The binder covers a patch near the N-terminus of its target, a bacterial HIT family protein. The patch consists of a short helix, the loops on either side of it, and parts of nearby strands and loops, with isoleucine, valine, phenylalanine and proline side chains lying among charged and polar ones.

Target sequence: MPTIFERIVAGEIPCHKIWENATHMAFLDVNPRVEGHTLVIPKVAHEELFSMDEDAYLELWKAARTVARHLKKETGCKRVITTVVGYEVPHVHVHLLPTNSLSEFPFPPVNREARSRLAETAEQLRIQEG

The starting design is a three-helix minibinder of 68 residues: SKEEKARRWLAENAEAIEAVLESFRSGDSDFTPEEKELMLEARYAANALSGMDELLDLVDDFFERIQQ

Modelled complex:
């Protein structure tokens, strides 16, 4: 079954598009967290960001950078916060949020239990040497 | 047009949307990936039209309940 974003690319479901090239599209999130909250997607669906082949991965970030620079210029924001989540739609989409403070995109609270185990966790997760 | 596409999509999917909303109103929290996708598509279609605040509110409530 095609993803909602594949259907948007096909013109079957409407969106508020702000930018497009042959391989990527940018449009407004319809549940915006801030003014100008934008999604950048590859037109060809990939389910998970870090599973993308290298070329597709790099082209996505080039497109996201193009759009983010435009957003910063046009909105005058201090910073474009950038994140990839993916729990709702299995089609990679980069969130771009023009912001002026961290309160507009707060981190979850510090996990004090995880902090108490940092040395143990680092030993378990260390890349290499294995 | 964007509006014409949205109205057509909503008309074609009205029964499916109502079925999901009926389960939601009855208190269900377990929905298939297809049902979740339908509600997200409904959000996009409704945002292309004026006068859709009631549907948008229901869709927002739906996602608030099932969000993780």
């Amino acid at each position: 079954m095609p993803t909602i974003f594949e259907r948007i690319v096909a013109g079957e479901i409407p969106c508020h598009k702000i930018w497009e090239n042959a391989t990527h599209m940018a449009f407004l999130d319809v549940n915006p967290r801030v003014e100008g909250h934008t999604l950048v997607i590859p037109k060809v669906a990939h389910e998970e960001l870090f599973s993308m082949d290298e070329d597709a991965y790099l082209e996505l970030w080039k497109a996201a950078r193009t759009v983010a620079r435009h957003l910063k210029k046009e909105t005058g924001c201090k910073r474009v916060i950038t994140t990839v989540v993916g729990y709702e739609v299995p089609h990679v989409h980069v969130h771009l949020l023009p912001t002026n403070s961290l309160s507009e995109f707060p981190f979850p609270p510090v996990n004090r239990e995880a902090r108490s185990r940092l040395a143990e966790t680092a030993e378990q997760l260390r890349i290499q040497e294995g | 047009s964007k509006e014409e596409k949205a109205r057509r999509w909503l008309a074609e999917n009205a029964e499916a949307i109502e079925a999901v909303l009926e389960s939601f109103r009855s208190g269900d929290s377990d929905f298939t990936p297809e049902e979740k996708e339908l509600m997200l598509e409904a959000r996009y279609a409704a945002n292309a039209l004026s006068g859709m605040d009631e549907l948008l509110d229901l869709v927002d409530d739906f996602f608030e309940r099932i969000q993780q």

Every structure and outcome here is computed, and nothing has been measured. Each trial mutates the parent, meaning the best design so far, and is compared with it. The first parent is the starting design, which cannot be placed reliably on the target.

It would seem that W9→D and E41→W, in trial 1, leave predicted affinity for the target lower. The binder trades an aromatic ring for an acid in helix 1 and does the reverse in helix 2. Neither design has a dependable placement, so there are no contacts to explain the decline.

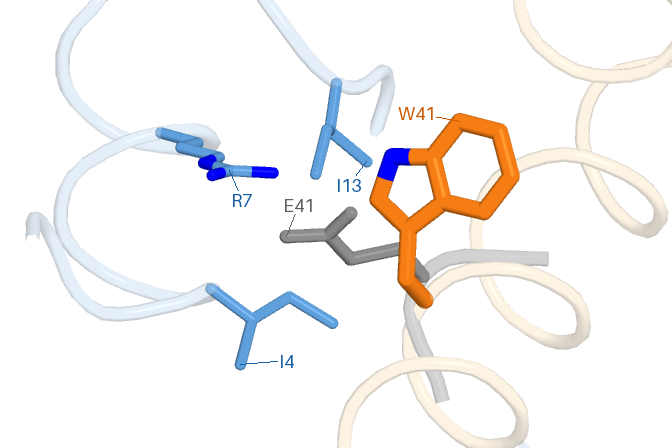
Binder mutation E41→W near target I4, R7 and I13, with the old side chain in gray, the new one in orange and target residues in blue. In every panel, a dashed line is a polar contact in that particular model; some don't hold up in repeat predictions, and the text doesn't count them.

Given L40→W and A48→S, the trial 2 variant is expected to fall short of the parent in binding the target. Binder helix 2 gains a bulky ring and a small hydroxyl group, but where either would meet the target remains uncertain.

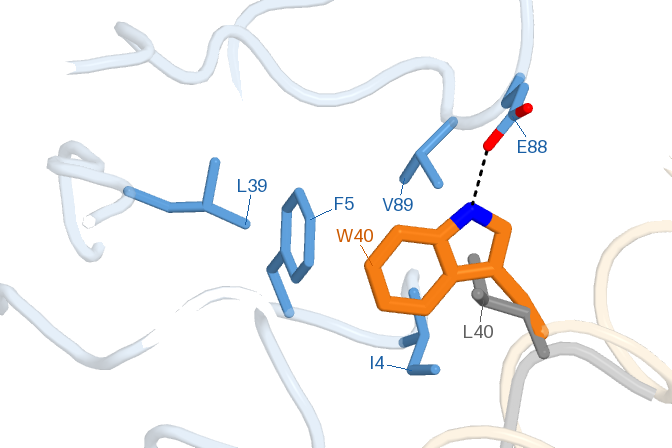
Binder mutation L40→W with target I4, F5, L39, E88 and V89.

If the binder is given E41→D, R43→K, F63→L and Q67→V, as in trial 3, it is predicted to bind the target worse. The helix 2 mutations keep their charges while changing reach and shape, and those in helix 3 introduce aliphatic side chains. No trustworthy interface emerges to show which matters.

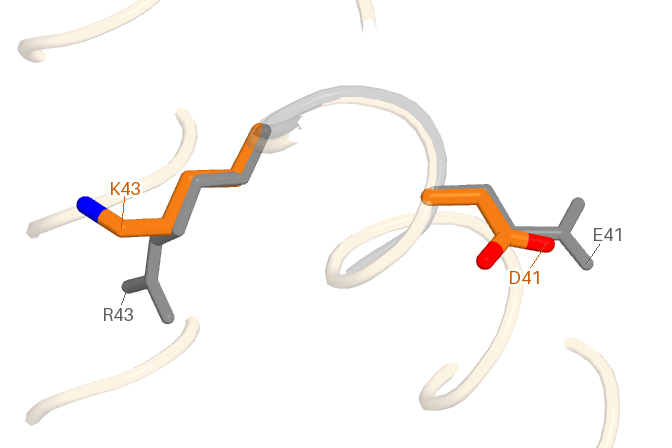
Binder mutations E41→D and R43→K, with the parent laid onto the variant's pose and no target residue near enough to draw.

In the trial 4 variant, carrying E34→P, E37→D, E41→F and D60→Y, predicted recognition of the target is poorer. The binder loses three acids across helices 2 and 3 and has a fourth shortened. Its position is still unresolved, and so is the cause.

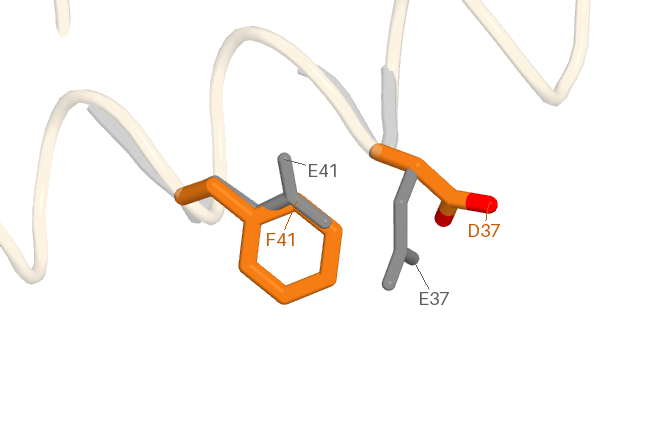
Binder mutations E41→F and E37→D, with the parent superposed on the variant's pose and no target residue in range.

After L40→H and E41→Y in trial 5, the binder is expected to bind more loosely. Two adjacent rings with polar groups on helix 2 fail to give it a definite place on the target.

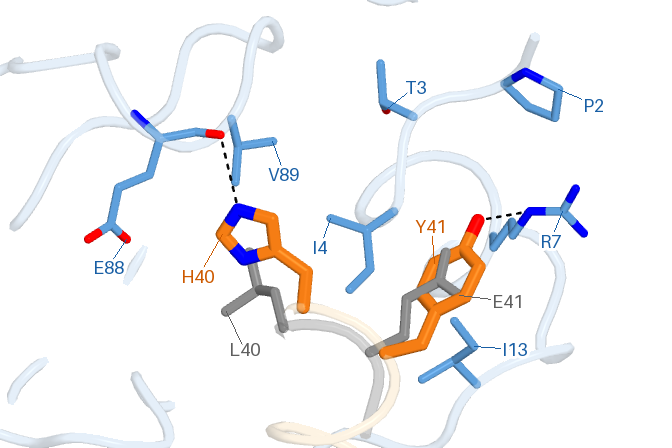
Binder mutations E41→Y and L40→H with target P2, T3, I4, R7, I13, E88 and V89.

Trial 6 makes the change S29→T, and the binder's predicted hold is about the same. The mutation adds a methyl group in a binder loop without settling how the two proteins meet. The starting design remains the parent.

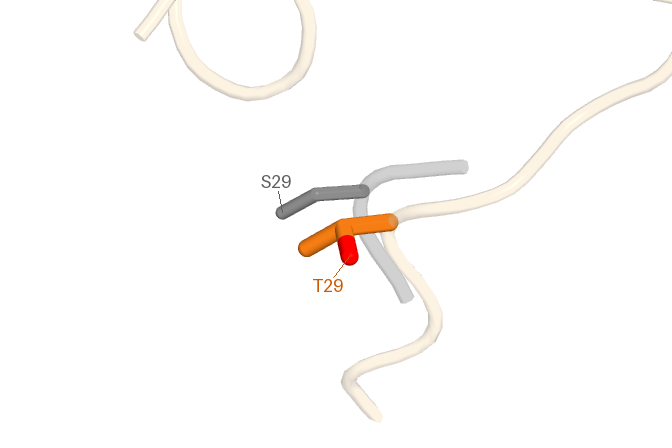
Binder mutation S29→T, with no target residue close enough to show.

It would seem that K5→L, in trial 7, leaves predicted affinity far higher. The binder now takes a well-defined position, with L5 on helix 1 resting against target E12, I13 and P14. A branched hydrocarbon probably suits the isoleucine and proline of this loop better than a flexible lysine, whose charge is costly to bury. The mutation comes alone, so the gain belongs to it, and it is carried forward.

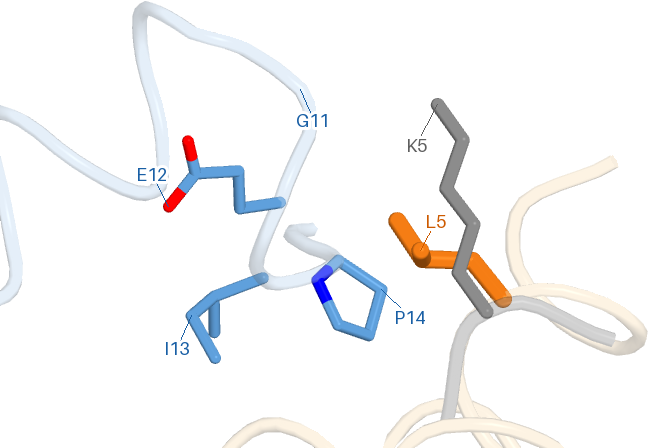
Binder mutation K5→L beside target G11, E12, I13 and P14.

Given K2→I and E37→Q, the trial 8 variant is expected to surpass the parent in binding. Binder K2 lies against target P14 and H16, whereas I2 keeps only P14. On helix 2, binder E37 contacts target I4 and hydrogen-bonds to its backbone; Q37 spreads across target M1, T3 and I4 and bonds to the backbone of P2. Binder E34 also picks up target M1, and binder E41 picks up target R7. An amide can both donate and accept hydrogen bonds, which may suit the target's N-terminal backbone, but neither mutation is tested alone. Both are kept.

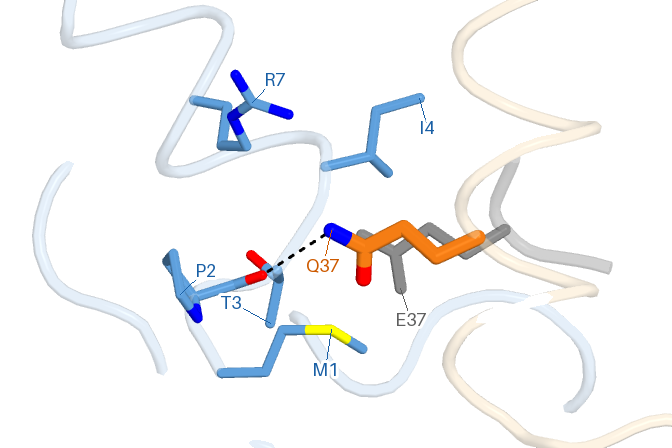
Binder mutation E37→Q with target M1, P2, T3, I4 and R7.

If the binder is given P33→E, Q37→T, N47→L and Q67→N in trial 9, it is expected to bind far worse. Binder T37 only grazes target M1, giving up the glutamine's broad packing and backbone hydrogen bond, and E33 loses the proline's faint contact with target M1. Binder L47 retains the backbone bond to target H16 and the contact with V30, while binder position 67 stays marginal. The short reach of threonine is a plausible cause, though it is not isolated.

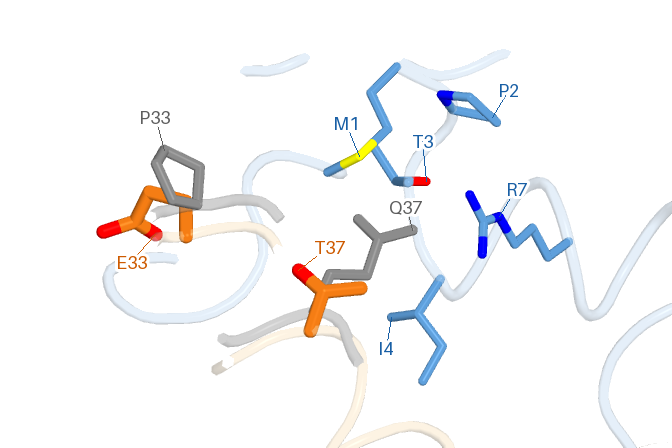
Binder mutations Q37→T and P33→E near target M1, P2, T3, I4 and R7.

In the trial 10 variant, with W9→K, Q37→T, Y44→I and Q67→H, predicted recognition is far poorer. The binder no longer has a reliable placement. In the parent, Y44 sits among target I4, I8, I13, C15, F27 and V30, and binder W9 covers target I13. Isoleucine may be too small to span that hydrophobic surface, and lysine brings a charge to its edge. Q37→T recurs as well, so the blame cannot be divided.

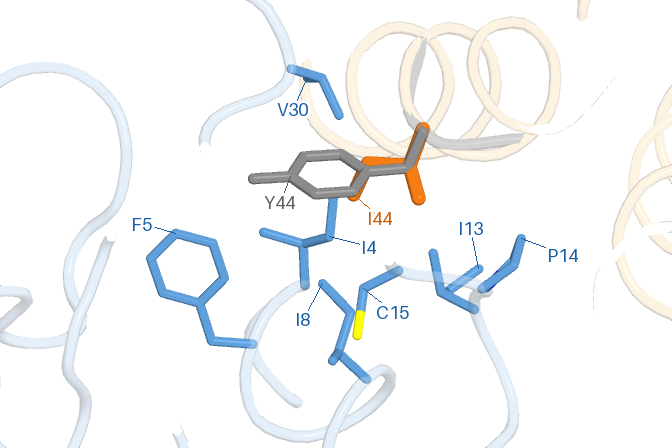
Binder mutation Y44→I, with the variant laid onto the parent's pose, among target I4, F5, I8, I13, P14, C15 and V30.

After L5→I in trial 11, the binder is predicted to bind much as before. Isoleucine keeps target I13 and P14 and exchanges E12 for G11. The loop appears to accept either branched hydrocarbon, and the parent stays as it is.

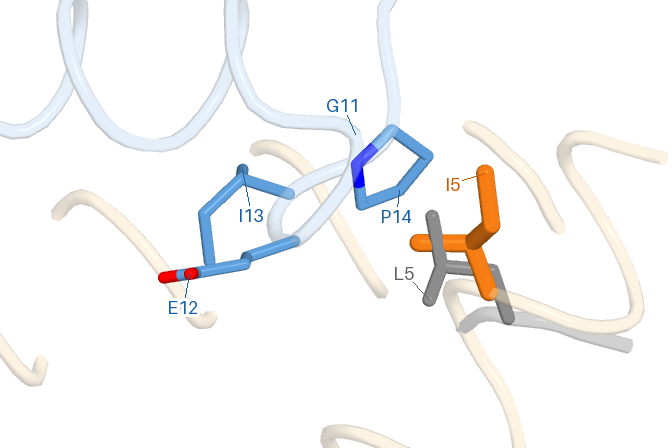
Binder mutation L5→I beside target G11, E12, I13 and P14.

Trial 12 makes the changes E41→V and A48→L, and the predicted hold is far looser. Binder V41 still meets target I4 and I13 but loses R7, and with it a salt bridge. Binder position 48 moves from target P14 to V30. Helix 1 also suffers: binder L5 and W9 both leave target I13, and L5 leaves target E12. New contacts, including hydrogen bonds from binder Q37 to target R7 and from binder Y44 to the backbone of target P14, do not compensate. The missing charge pair, a shift forced by the larger leucine, or both could be responsible.

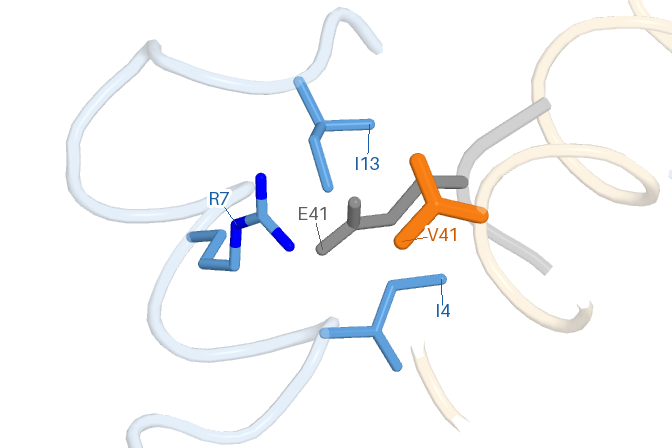
Binder mutation E41→V with target I4, R7 and I13.

It would seem that W9→Y and S23→A, in trial 13, leave predicted affinity about where it is. Binder Y9 covers target I13 as tryptophan does, suggesting that the smaller ring is enough. Binder position 23 has no consistent target contact in either form. The variant is not adopted.

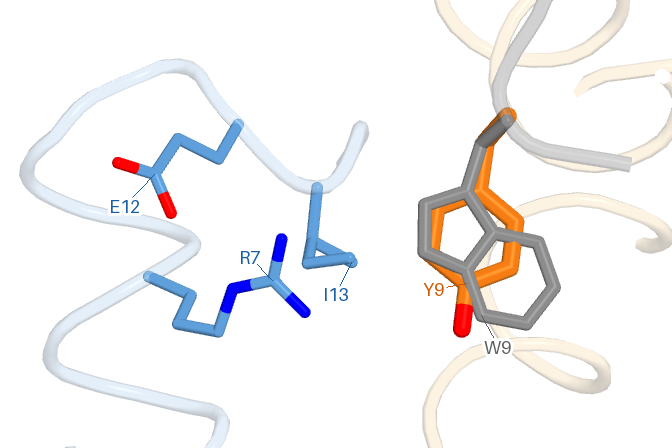
Binder mutation W9→Y with target R7, E12 and I13.

Given L5→I, Q37→D, E41→Y and Y44→F, the trial 14 variant is expected to fall far short of the parent. Its placement becomes uncertain, so only the old contacts offer clues. On the binder, D37 lacks the amide that bonds to target P2, Y41 cannot form a salt bridge with target R7, and F44 keeps the ring but drops the hydroxyl. Since L5→I is neutral alone, these helix 2 mutations are the likelier causes.

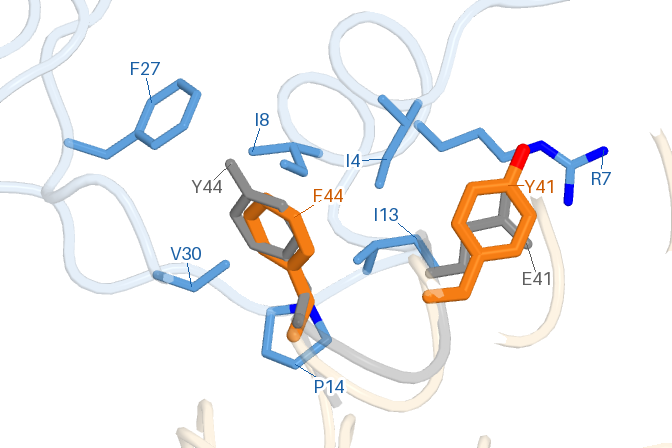
Binder mutations Y44→F and E41→Y among target I4, R7, I8, I13, P14, F27 and V30.

If the binder is given A6→Y, R43→Q, D60→E and F63→H in trial 15, it is predicted to bind worse. Binder Q43 keeps target V30 and hydrogen-bonds to N31, binder H63 bonds to target N31 and E88, and binder E60 makes no lasting contact. Binder Y6 bonds to the backbone of target G11 and takes over E12, I13 and P14, the very residues that binder L5 now loses. The large ring may displace the leucine, at a cost that the added hydrogen bonds do not repay.

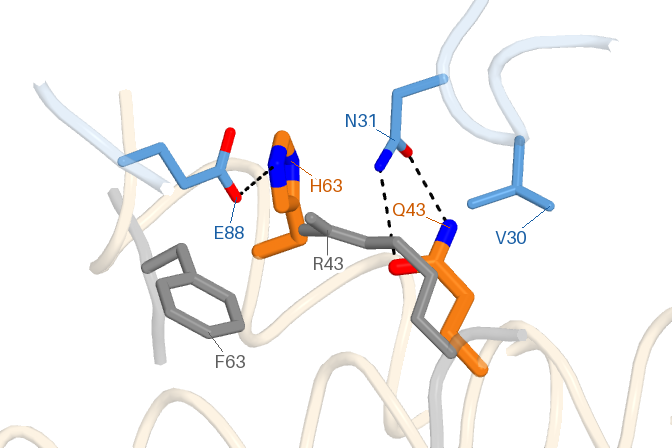
Binder mutations R43→Q and F63→H with target V30, N31 and E88.

In the F63→P variant of trial 16, predicted recognition is poorer. Binder F63 only brushes target E88, so losing that contact explains little. Proline lacks the backbone hydrogen that a helix uses for bonding, and it may disturb helix 3 and its support for the binding face.

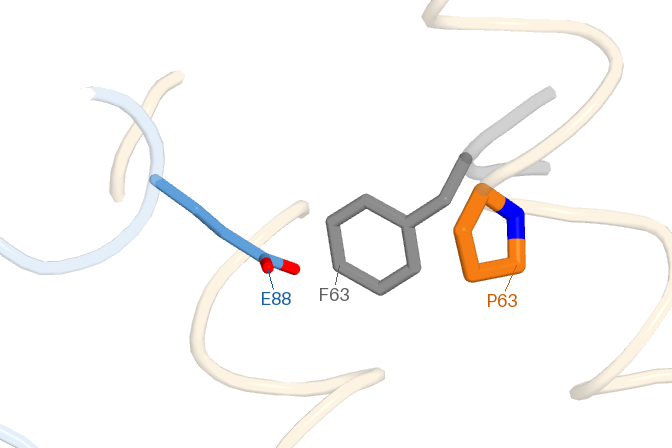
Binder mutation F63→P near target E88.

After L5→I, A6→G, W9→Y and A45→S in trial 17, the binder is predicted to bind tighter. Binder I5 holds target I13 and P14, binder Y9 stays on I13, and binder G6 skims P14 as alanine does. Binder S45 settles against target P14, which A45 hardly reaches. L5→I and W9→Y make little difference in earlier trials, so a closer fit through positions 6 and 45 is plausible, although the combination may be what counts. All four are carried forward.

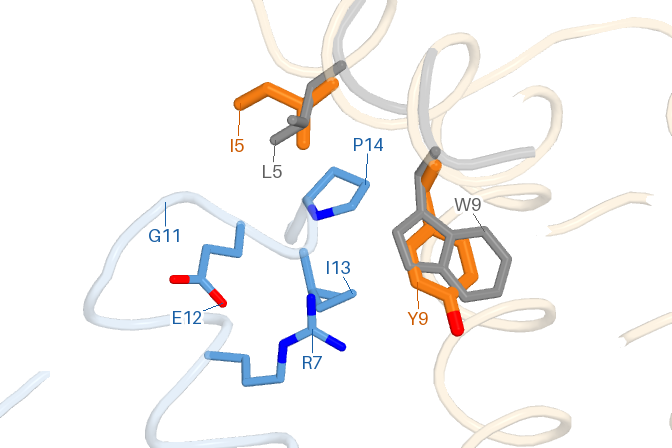
Binder mutations L5→I and W9→Y with target R7, G11, E12, I13 and P14.

Trial 18 makes the changes P33→W, L40→Y, R43→I and A48→H, and the predicted hold is far looser. The larger side chains all find partners: binder W33 reaches target P90, binder Y40 adds target V89 and a hydrogen bond to E88, and binder H48 adds target C15 and a hydrogen bond to H16. However, binder I43 loses the arginine's packing and hydrogen bond with target N31, and target H16 loses both its contact with binder I2 and its backbone bond with binder N47. Crowding at position 48 or the loss of polarity at 43 may outweigh the additions.

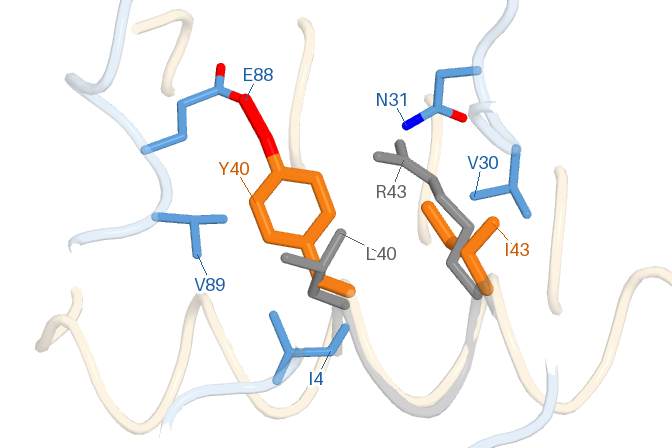
Binder mutations L40→Y and R43→I with target I4, V30, N31, E88 and V89.

The best design overall comes from trial 17 and is predicted to bind far better than the start, with a confidently modelled interface. It carries K2→I, K5→I (by way of leucine), A6→G, W9→Y, E37→Q and A45→S.

Final sequence: SIEEIGRRYLAENAEAIEAVLESFRSGDSDFTPEEKQLMLEARYSANALSGMDELLDLVDDFFERIQQ

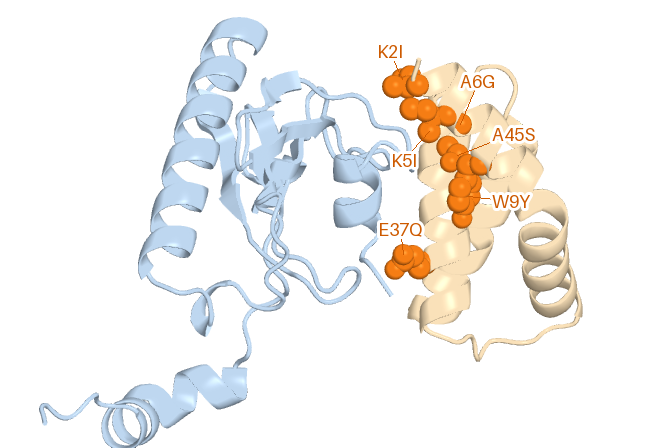
The whole final complex, with the target in pale blue, the binder in pale orange and side chains that differ from the start as orange spheres.

The predictions favor a binder that covers target I13 and P14 with nonpolar side chains from helix 1. The clearest preference is for leucine or isoleucine over lysine at binder position 5, accompanied by tryptophan or tyrosine at 9 and isoleucine at 2.

Helix 2 carries most of the remaining interface, though the evidence there comes from grouped mutations. The favored designs have glutamine at 37 for the target's N-terminal backbone, glutamate at 41 for target R7, and tyrosine at 44 for the hydrophobic surface of target I4, I8, I13, F27 and V30. Around these, binder E34 meets target M1, binder L40 lies against target I4 and E88, binder R43 hydrogen-bonds to target N31, and binder N47 makes a backbone bond with target H16.

Near target P14, the predictions favor small side chains at binder positions 6, 45 and 48. They argue against bulk at 6 or 48, shortening Q37, replacing E41 or Y44, and proline at 63. Extra contacts at the rim are best avoided when they come at the expense of the binder's fit along target I13, P14 and H16.